# Fitting an antibody to a charged face of gamma-glutamylcyclotransferase

How does an antibody grip a surface where arginines and acidic side chains lie among nonpolar patches and exposed backbone? Charges need partners, nonpolar groups need cover, and hydrogen bonds need good geometry, all at once. This is the problem posed by a site on gamma-glutamylcyclotransferase from the TACK group of archaea.

Target sequence: MSRREHAVLEGFRLEFNKISSQNPREGYANIVRDPESVVEGILYEIEESDLRKLDKFKGYPSHYRRTRVYVKLDNGERVEAITYIAQPEKVKSGLRPSKEYLSHLLRGSDLLSKEYCEKLKRIPTL

Starting antibody Fv: VH: EVQLQQSGAELVRAGSSVKMSCKASGYTFTDDYMNWVKQRPGQGLEWIGYINTDKGVSKYNEKFKGKTTLTVDKSSSTAYMQLRSLTSEDSAVYFCARTNSLTADNYFDYWGQGTTLTVSS VL: DIQMTQTTSSLSASLGDRVTISCRASQDILDNLNWYQQKPDGTVKLLIYYADILQSGVPSRFSGSGSGTDYSLTISNLEQEDIATYFCQQSLQFPWTFGGGTKLEIK

Co-folded model of the target and the binder:
């Protein structure tokens, strides 16, 4: 991974509604449509082999699929990016992330706004 | 069985208002965005807007802003669309159609049967 | 607004034919394209979403393809029940917009 920039995905909200095969109460990260929200994230430039590793980690295509989106960089530029979204049959309401899972996400949040990080810290966990 | 049952045909006078309904069954009503779509005779389809059925927050196509008010009644699993200041241009079939709010996908997976509105002078 | 164009408004074909319906977007829509079928009685169903994903319960003779600005719906082995008007729709940005429709008729 050679590129690492703060990026904003407009019109979506972060949810933890992708089911776990291990724990029926646990949810993994997903994005859902919400025109009044944004998702903050980090834009990476990666090799093809790294994409295949991410595919395996996400359980592509059975659990997640790839989708193309536009993200906005801090300079206002809009760039095309790939992200994962949960398959419709793998989402469920009422799930929560584990404390461990959320802490891993927060360790990668160094480029995100302070306000967004505080919002993430307030997400209820198992 | 997901079903969206719309209210019956309406014949109304120009200048008046009408409120039509879309009753949902067979799924959790508050897990959706309810969309409304207009089809004039011999014309294509126009997206009017949606309402978040849990929060009651609406988004409108700018073309229909001011003409249309979208509301929901969670206790009866019913979405409503009110059209005001009716003209002959409002004569059309109106569909309700849902989008799953638990996903990132934007498609209308279930449609109501349509409500025909006829505006007379 | 993103304009969606279906240049063929009416199409005639014979039973058993392979039929292709075209749709063009005024800009790249990143495969955010859906196909709907409207039967003569006015009922509407989703056929395909995200350009090429078949909706559950839709016969496999329907398929979608394309990318960027150019998309197609293909019906293989045309059946009587496929007589309908077909609409494409972009779901990348608001307002969501539809193509003008392609009415499929039997010769």
């Amino acid at each position: 991974m050679s590129r690492r920039e703060h990026a904003v995905l407009e019109g979506f909200r972060l949810e933890f509604n992708k089911i776990s095969s291990q724990n029926p109460r646990e949810g993994y990260a997903n994005i859902v449509r919400d025109p009044e929200s944004v998702v903050e994230g980090i834009l990476y430039e990666i090799e093809e082999s790294d994409l295949r590793k991410l595919d395996k980690f996400k359980g592509y295509p059975s659990h997640y699929r790839r989708t193309r989106v536009y993200v906005k960089l801090d300079n206002g530029e809009r760039v095309e990016a790939i992200t994962y979204i949960a398959q419709p049959e793998k989402v469920k309401s009422g799930l929560r992330p584990s404390k461990e899972y959320l802490s891993h996400l927060l360790r990668g949040s160094d480029l995100l706004s302070k306000e967004y990080c505080e919002k993430l810290k307030r997400i209820p966990t198992l | 069985e997901v079903q969206l049952q719309q209210s019956g045909a309406e014949l109304v006078r120009a200048g008046s208002s009408v409120k039509m309904s879309c009753k949902a069954s067979g799924y959790t009503f508050t897990d959706d965005y309810m969309n409304w779509v207009k089809q004039r005779p011999g014309q294509g389809l126009e997206w009017i807007g949606y309402i978040n059925t849990d929060k009651g927050v609406s988004k409108y196509n700018e073309k229909f802003k001011g003409k249309t008010t979208l509301t929901v009644d969670k206790s009866s699993s019913t979405a409503y669309m009110q059209l005001r200041s009716l003209t002959s241009e409002d004569s059309a079939v109106y569909f309700c159609a849902r989008t799953n709010s638990l996903t990132a996908d934007n498609y209308f997976d279930y449609w109501g049967q349509g409500t025909t509105l006829t505006v007379s002078s | 607004d993103i304009q969606m164009t279906q240049t063929t408004s009416s199409l005639s074909a014979s039973l058993g034919d392979r039929v292709t319906i075209s749709c063009r977007a005024s800009q790249d829509i990143l495969d955010n394209l859906n196909w709907y079928q409207q039967k003569p009685d006015g009922t509407v169903k989703l056929l395909i979403y995200y350009a090429d994903i078949l909706q559950s319960g839709v016969p496999s003779r329907f398929s979608g393809s394309g990318s960027g600005t150019d998309y197609s719906l293909t019906i293989s082995n045309l059946e009587q029940e496929d007589i309908a008007t077909y609409f494409c729709q972009q779901s990348l940005q608001f307002p969501w917009t539809f193509g003008g429709g392609t009415k499929l008729e039997i010769k």

Every structure and effect described here is computed, not measured. Numbering runs sequentially along each chain rather than following an antibody scheme. Antibody residues are marked VH or VL, and all others belong to the target. Each round modifies the best design so far, called the parent sequence, and is compared with it.

## Round 1: VL positions 30 and 31

In CDR-L1, VL L30 rests against R68, V69, Y70 and E80, while VL D31 forms a salt bridge with R68. What follows from L to P at position 30 together with D to N at position 31?

Prediction: The modelled interface deteriorates sharply, and no reliable pose emerges. Proline shortens the side chain and constrains the loop, while asparagine removes a charge. Either could be responsible.

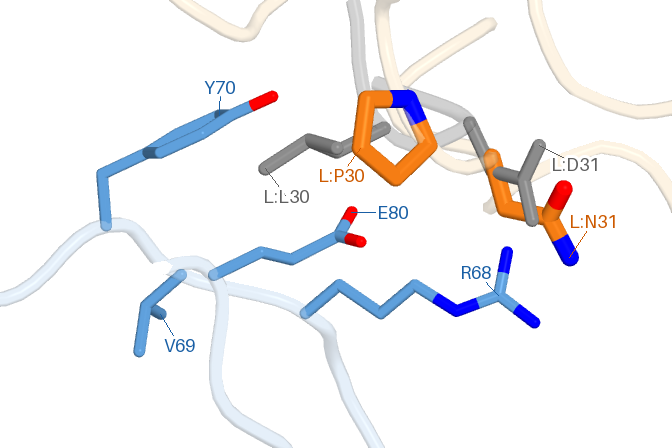
VL L to P at position 30 and D to N at position 31 beside R68, V69, Y70 and E80, with old side chains gray, new ones orange and target residues blue. These views use one predicted model apiece and draw its polar contacts as dashes; the text goes by what most predictions agree on, which may be fewer bonds.

## Round 2: VH positions 105 and 106

In CDR-H3, VH D105 pairs with R65 and VH N106 lies against R33. How does the complex respond to D to P at position 105 and N to F at position 106?

Prediction: The variant is predicted to bind far worse, with no dependable placement. Proline cannot make the salt bridge and may distort the loop, but the two replacements cannot be judged separately here.

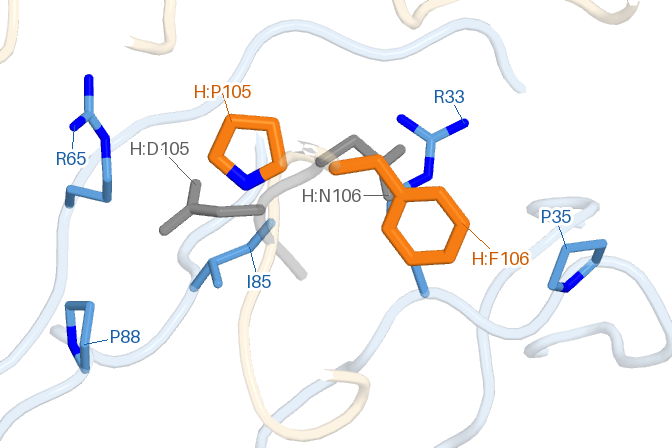
VH D to P at position 105 and N to F at position 106, with R33, R65 and I85.

## Round 3: VH position 106 and VL position 28

VH N106 contacts R33. VL D28 makes a salt bridge with R68 but also sits near the like charge of E80. What is the balance of N to G at VH position 106 and D to N at VL position 28?

Prediction: The pair comes out behind in the prediction, and its pose is uncertain. Glycine gives up a side chain and loosens the loop, while asparagine removes attraction along with repulsion. Either loss might explain the result.

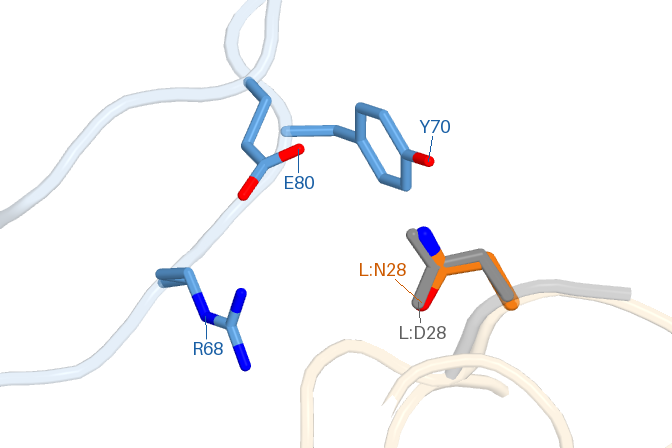
VL D to N at position 28, with R68, Y70 and E80.

## Round 4: VH position 102

VH L102, in CDR-H3, hydrogen bonds to N17 through its backbone. Does L to P at position 102 matter?

Prediction: It is predicted to be very harmful, leaving no trustworthy pose. Proline has no amide hydrogen and restricts backbone angles, so it may disrupt this bond or the shape of the loop.

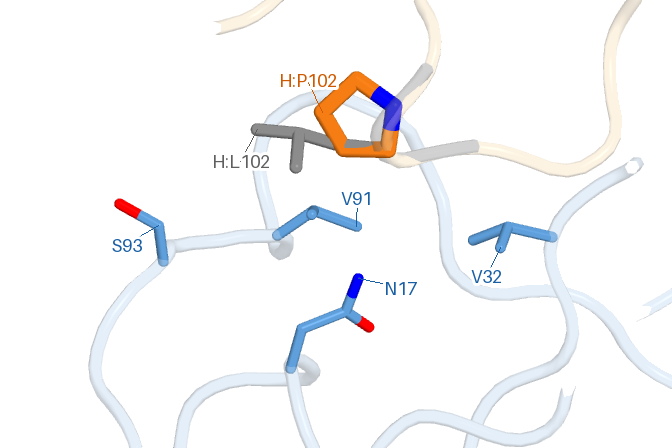
VH L to P at position 102, with N17, V32, V91 and S93.

## Round 5: VL position 49

The framework residue VL Y49 only grazes R65 and P88. What does Y to I at position 49 do?

Prediction: The replacement is predicted to destabilize the complex, and the pose becomes unreliable. Such faint contacts do not explain this, though the ring may support neighboring loops.

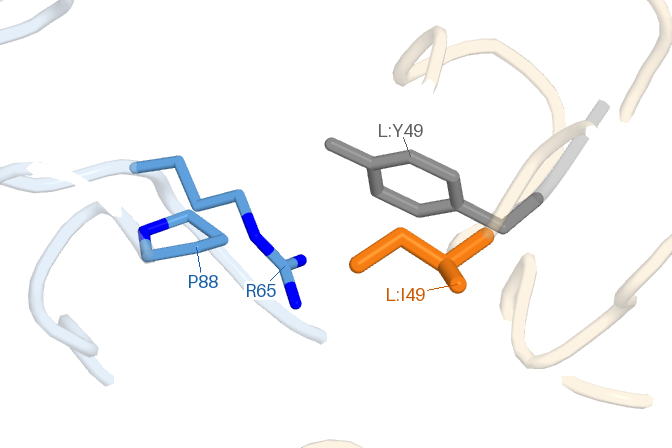
VL Y to I at position 49, with R65 and P88.

## Round 6: VH position 103

VH T103, in CDR-H3, shares a backbone-to-backbone hydrogen bond with R33 and leans on P88. What comes of T to I at position 103?

Prediction: The modelled interface improves greatly, and this variant becomes the parent sequence. The backbone bond persists, but no contact is gained and packing on P88 is not evident in this model, so the contacts leave the gain unexplained. Isoleucine keeps threonine's branching while dropping its hydroxyl, which may suit the nonpolar V32, P88 and V91 nearby.

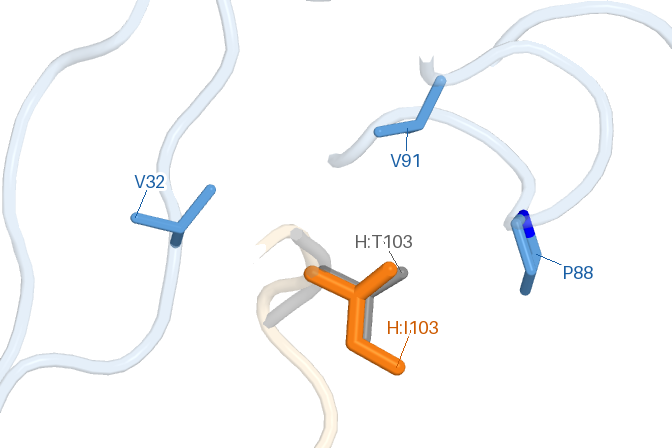
VH T to I at position 103, with V32, P88 and V91.

## Round 7: VH position 31

VH D31, in CDR-H1, scarcely reaches S93. What is the effect of D to E at position 31?

Prediction: The variant is predicted to bind better and is carried forward. VH E31 hydrogen bonds to S93, probably because the extra methylene brings the same carboxylate within range.

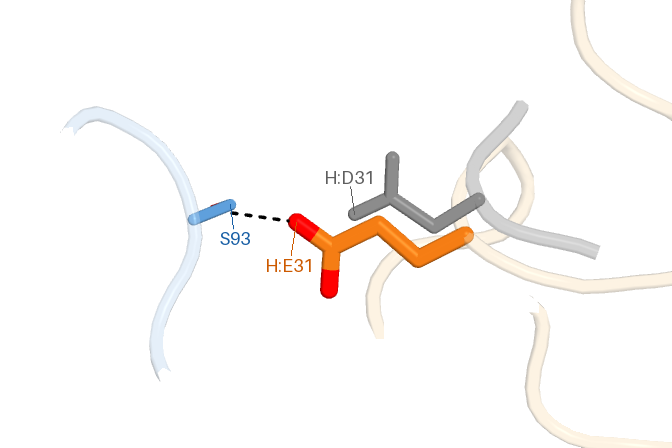
VH D to E at position 31, with S93.

## Round 8: VH position 33

VH Y33, also in CDR-H1, hydrogen bonds to the backbone of R33 and lies against P35. How does Y to E at position 33 fare?

Prediction: It comes out behind in the prediction. VH E33 forms a salt bridge with R33, which also gains contacts with VH N106 and VL W96. However, the tyrosine's contacts disappear, as do the backbone bond from VH I103 to R33 and the packing of VH Y50 on P35. The new charge pair apparently cannot repay these losses.

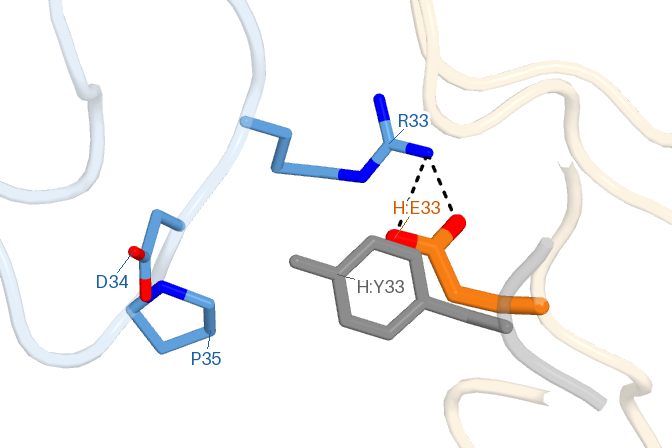
VH Y to E at position 33, with R33, D34 and P35.

## Round 9: VH position 106 and VL position 93

In the current parent sequence, VH N106 only brushes R33, and VL Q93 in CDR-L3 has no lasting target contact. What results from N to F at VH position 106 with Q to E at VL position 93?

Prediction: Together they are predicted to stabilize the complex, and both are kept. VH F106 lies against R33, while VL E93 still has no regular partner. VL Y50 gains a hydrogen bond to T67, although VH Y33 loses its packing on P35 and VH A104 its packing on F12.

An aromatic ring suits arginine's flat, charged end, and an added acid could favor this arginine-rich face from a distance, so neither replacement can claim the credit alone. Phenylalanine's acceptability here does make proline the likelier culprit in round 2.

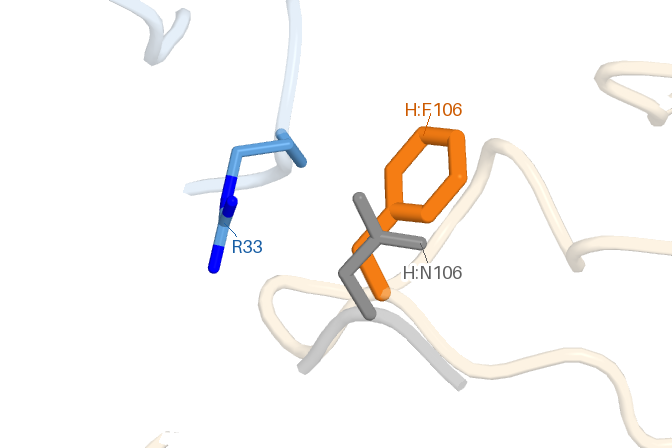
VH N to F at position 106, with R33.

## Round 10: VH position 105

VH D105 still forms its salt bridge with R65. What happens with D to H at position 105 alone?

Prediction: The modelled interface deteriorates severely, and no credible pose is found. Histidine is bulkier and lacks the negative charge. Like the proline in round 2, it cannot form a salt bridge with R65, which suggests that this pairing anchors the loop.

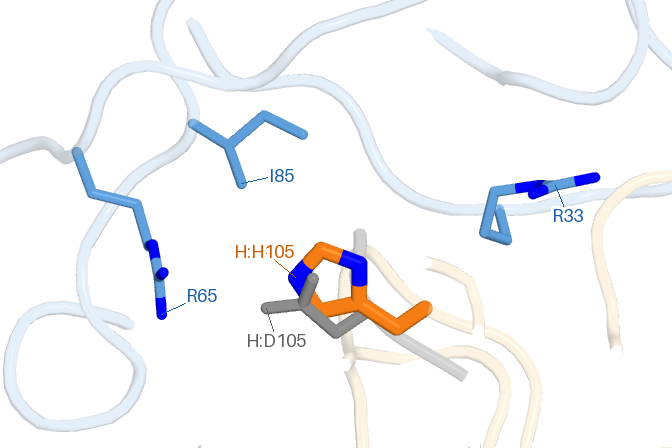
VH D to H at position 105, with R33, R65 and I85.

## Round 11: VH position 104 and VL position 50

VH A104 nestles against I31 and I85, and its backbone hydrogen bonds to R33. In CDR-L2, VL Y50 lies on R65 and T67 and hydrogen bonds to T67 and the backbone of R68. How do A to Q at VH position 104 and Y to W at VL position 50 fare?

Prediction: The combination is predicted to bind much worse and has no convincing pose. Glutamine may be too large and polar for alanine's niche, while tryptophan adds bulk and lacks tyrosine's hydroxyl. Their shares of the loss are unknown.

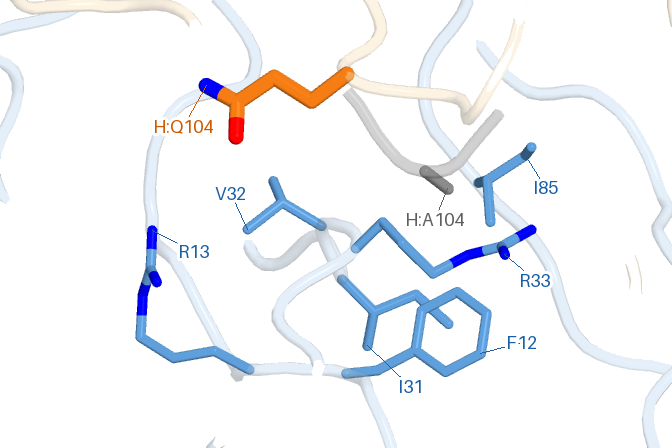
VH A to Q at position 104, laid onto the parent sequence's pose, with F12, I31, R33 and I85.

## Round 12: VH positions 105 and 108

VH D105 pairs with R65, whereas VH F108, later in CDR-H3, makes no consistent target contact. What does D to H at position 105 do alongside F to M at position 108?

Prediction: This variant falls far behind in the prediction. VH H105 merely grazes R33 and I85, and VH M108 makes no regular contact. VH Y33 and VH F106 settle on P35 and the VH S101 backbone bonds to R13, but VH I103 loses its packing on P88 and VH A104 on I31. Given round 10, the missing aspartate is probably explanation enough.

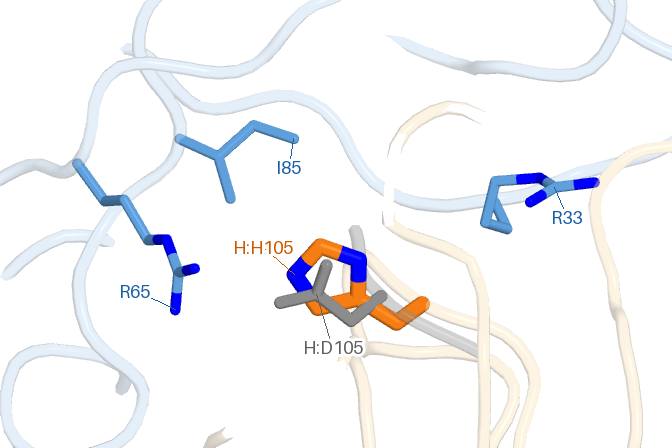
VH D to H at position 105, with R33, R65 and I85.

## Round 13: VH position 103

In the parent sequence, VH I103 keeps its backbone bond to R33 and rests on P88. What follows from I to S at position 103?

Prediction: The replacement is predicted to be harmful. The backbone bond survives, but the P88 contact goes, along with the hydrogen bonds from VH E31 to S93 and VH Y33 to R33. New links from VH Y50 to E36 and VL E93 to R78 apparently do not compensate. With both serine and threonine trailing isoleucine, this position seems to prefer nonpolar bulk.

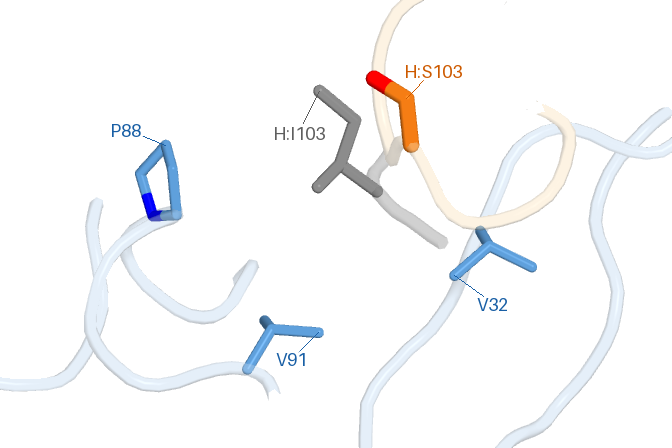
VH I to S at position 103, with V32, P88 and V91.

## Round 14: VH position 57

VH V57, in CDR-H2, lightly touches E36. What does V to T at position 57 bring?

Prediction: It is predicted to be harmless but offers no gain, so valine stays. Threonine finds no steady partner, and VH A104 loses its packing on I31. This peripheral position probably accepts either of these similarly shaped side chains.

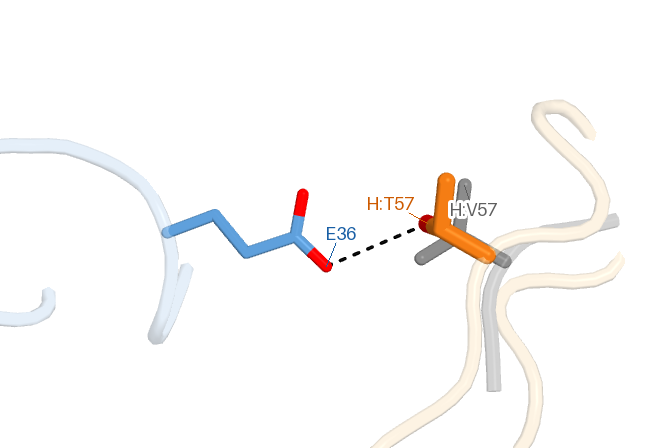
VH V to T at position 57, with E36.

## Round 15: VL position 31

VL D31 forms a salt bridge with R68. What is the effect of D to M at position 31?

Prediction: The modelled interface is about as good as before, and the parent sequence stands. Methionine only skims R68, so this salt bridge seems dispensable, perhaps because VL D28 also pairs with that arginine. This points toward proline as the problem in round 1, although asparagine was never tested alone.

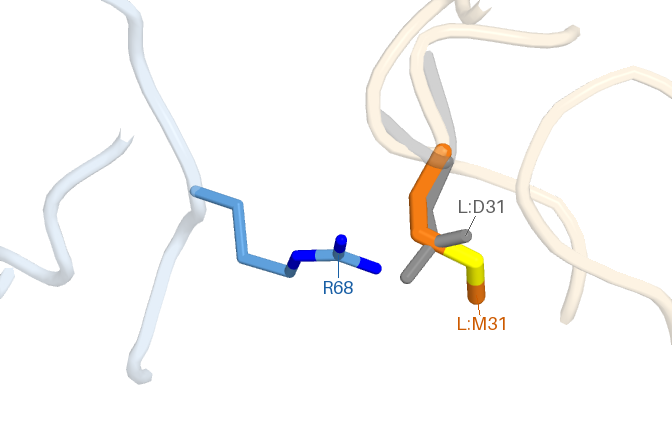
VL D to M at position 31, with R68.

## The resulting design

The best design is the one from round 9. It carries D to E at position 31, T to I at position 103 and N to F at position 106 in VH, plus Q to E at position 93 in VL. It is predicted to bind far better than the starting antibody, with a confidently modelled interface.

Final sequence: VH: EVQLQQSGAELVRAGSSVKMSCKASGYTFTEDYMNWVKQRPGQGLEWIGYINTDKGVSKYNEKFKGKTTLTVDKSSSTAYMQLRSLTSEDSAVYFCARTNSLIADFYFDYWGQGTTLTVSS VL: DIQMTQTTSSLSASLGDRVTISCRASQDILDNLNWYQQKPDGTVKLLIYYADILQSGVPSRFSGSGSGTDYSLTISNLEQEDIATYFCQQSLEFPWTFGGGTKLEIK

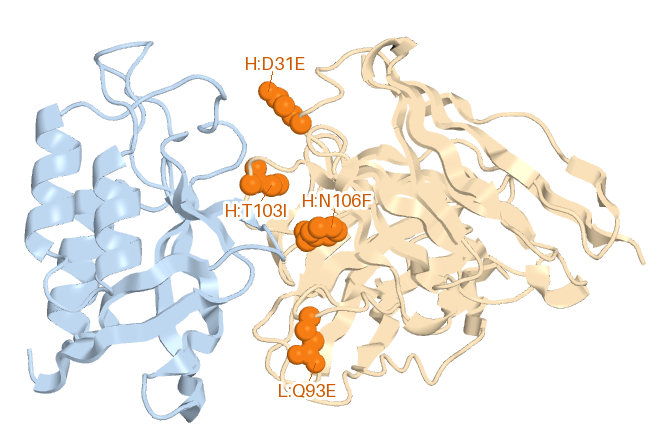
The whole final complex, with the target pale blue, the antibody pale orange and the side chains that differ from the start as orange spheres.

## What this target wants

The predictions favor an interface centered on CDR-H3, with backbone hydrogen bonds from VH positions 102 to 104 to N17 and R33. They favor a nonpolar isoleucine at VH 103 beside P88 and aspartate at VH 105 facing R65. A small residue at VH 104 and an aromatic ring at VH 106 also fit, though both were changed only in pairs.

Around this core, they favor glutamate at VH 31 to reach S93, and tyrosine at VH 33 and VL 49. VL D28, L30 and Y50 are worth retaining along the strand from R65 to Y70, again on evidence from paired replacements. VH 57 and VL 31 appear more forgiving.

The predictions argue against proline in the contacting loops, against histidine in place of VH D105, and against trading backbone bonds and packing for a new charge pair. Even on this arginine-rich face, the modelled value of a salt bridge depends on where it sits.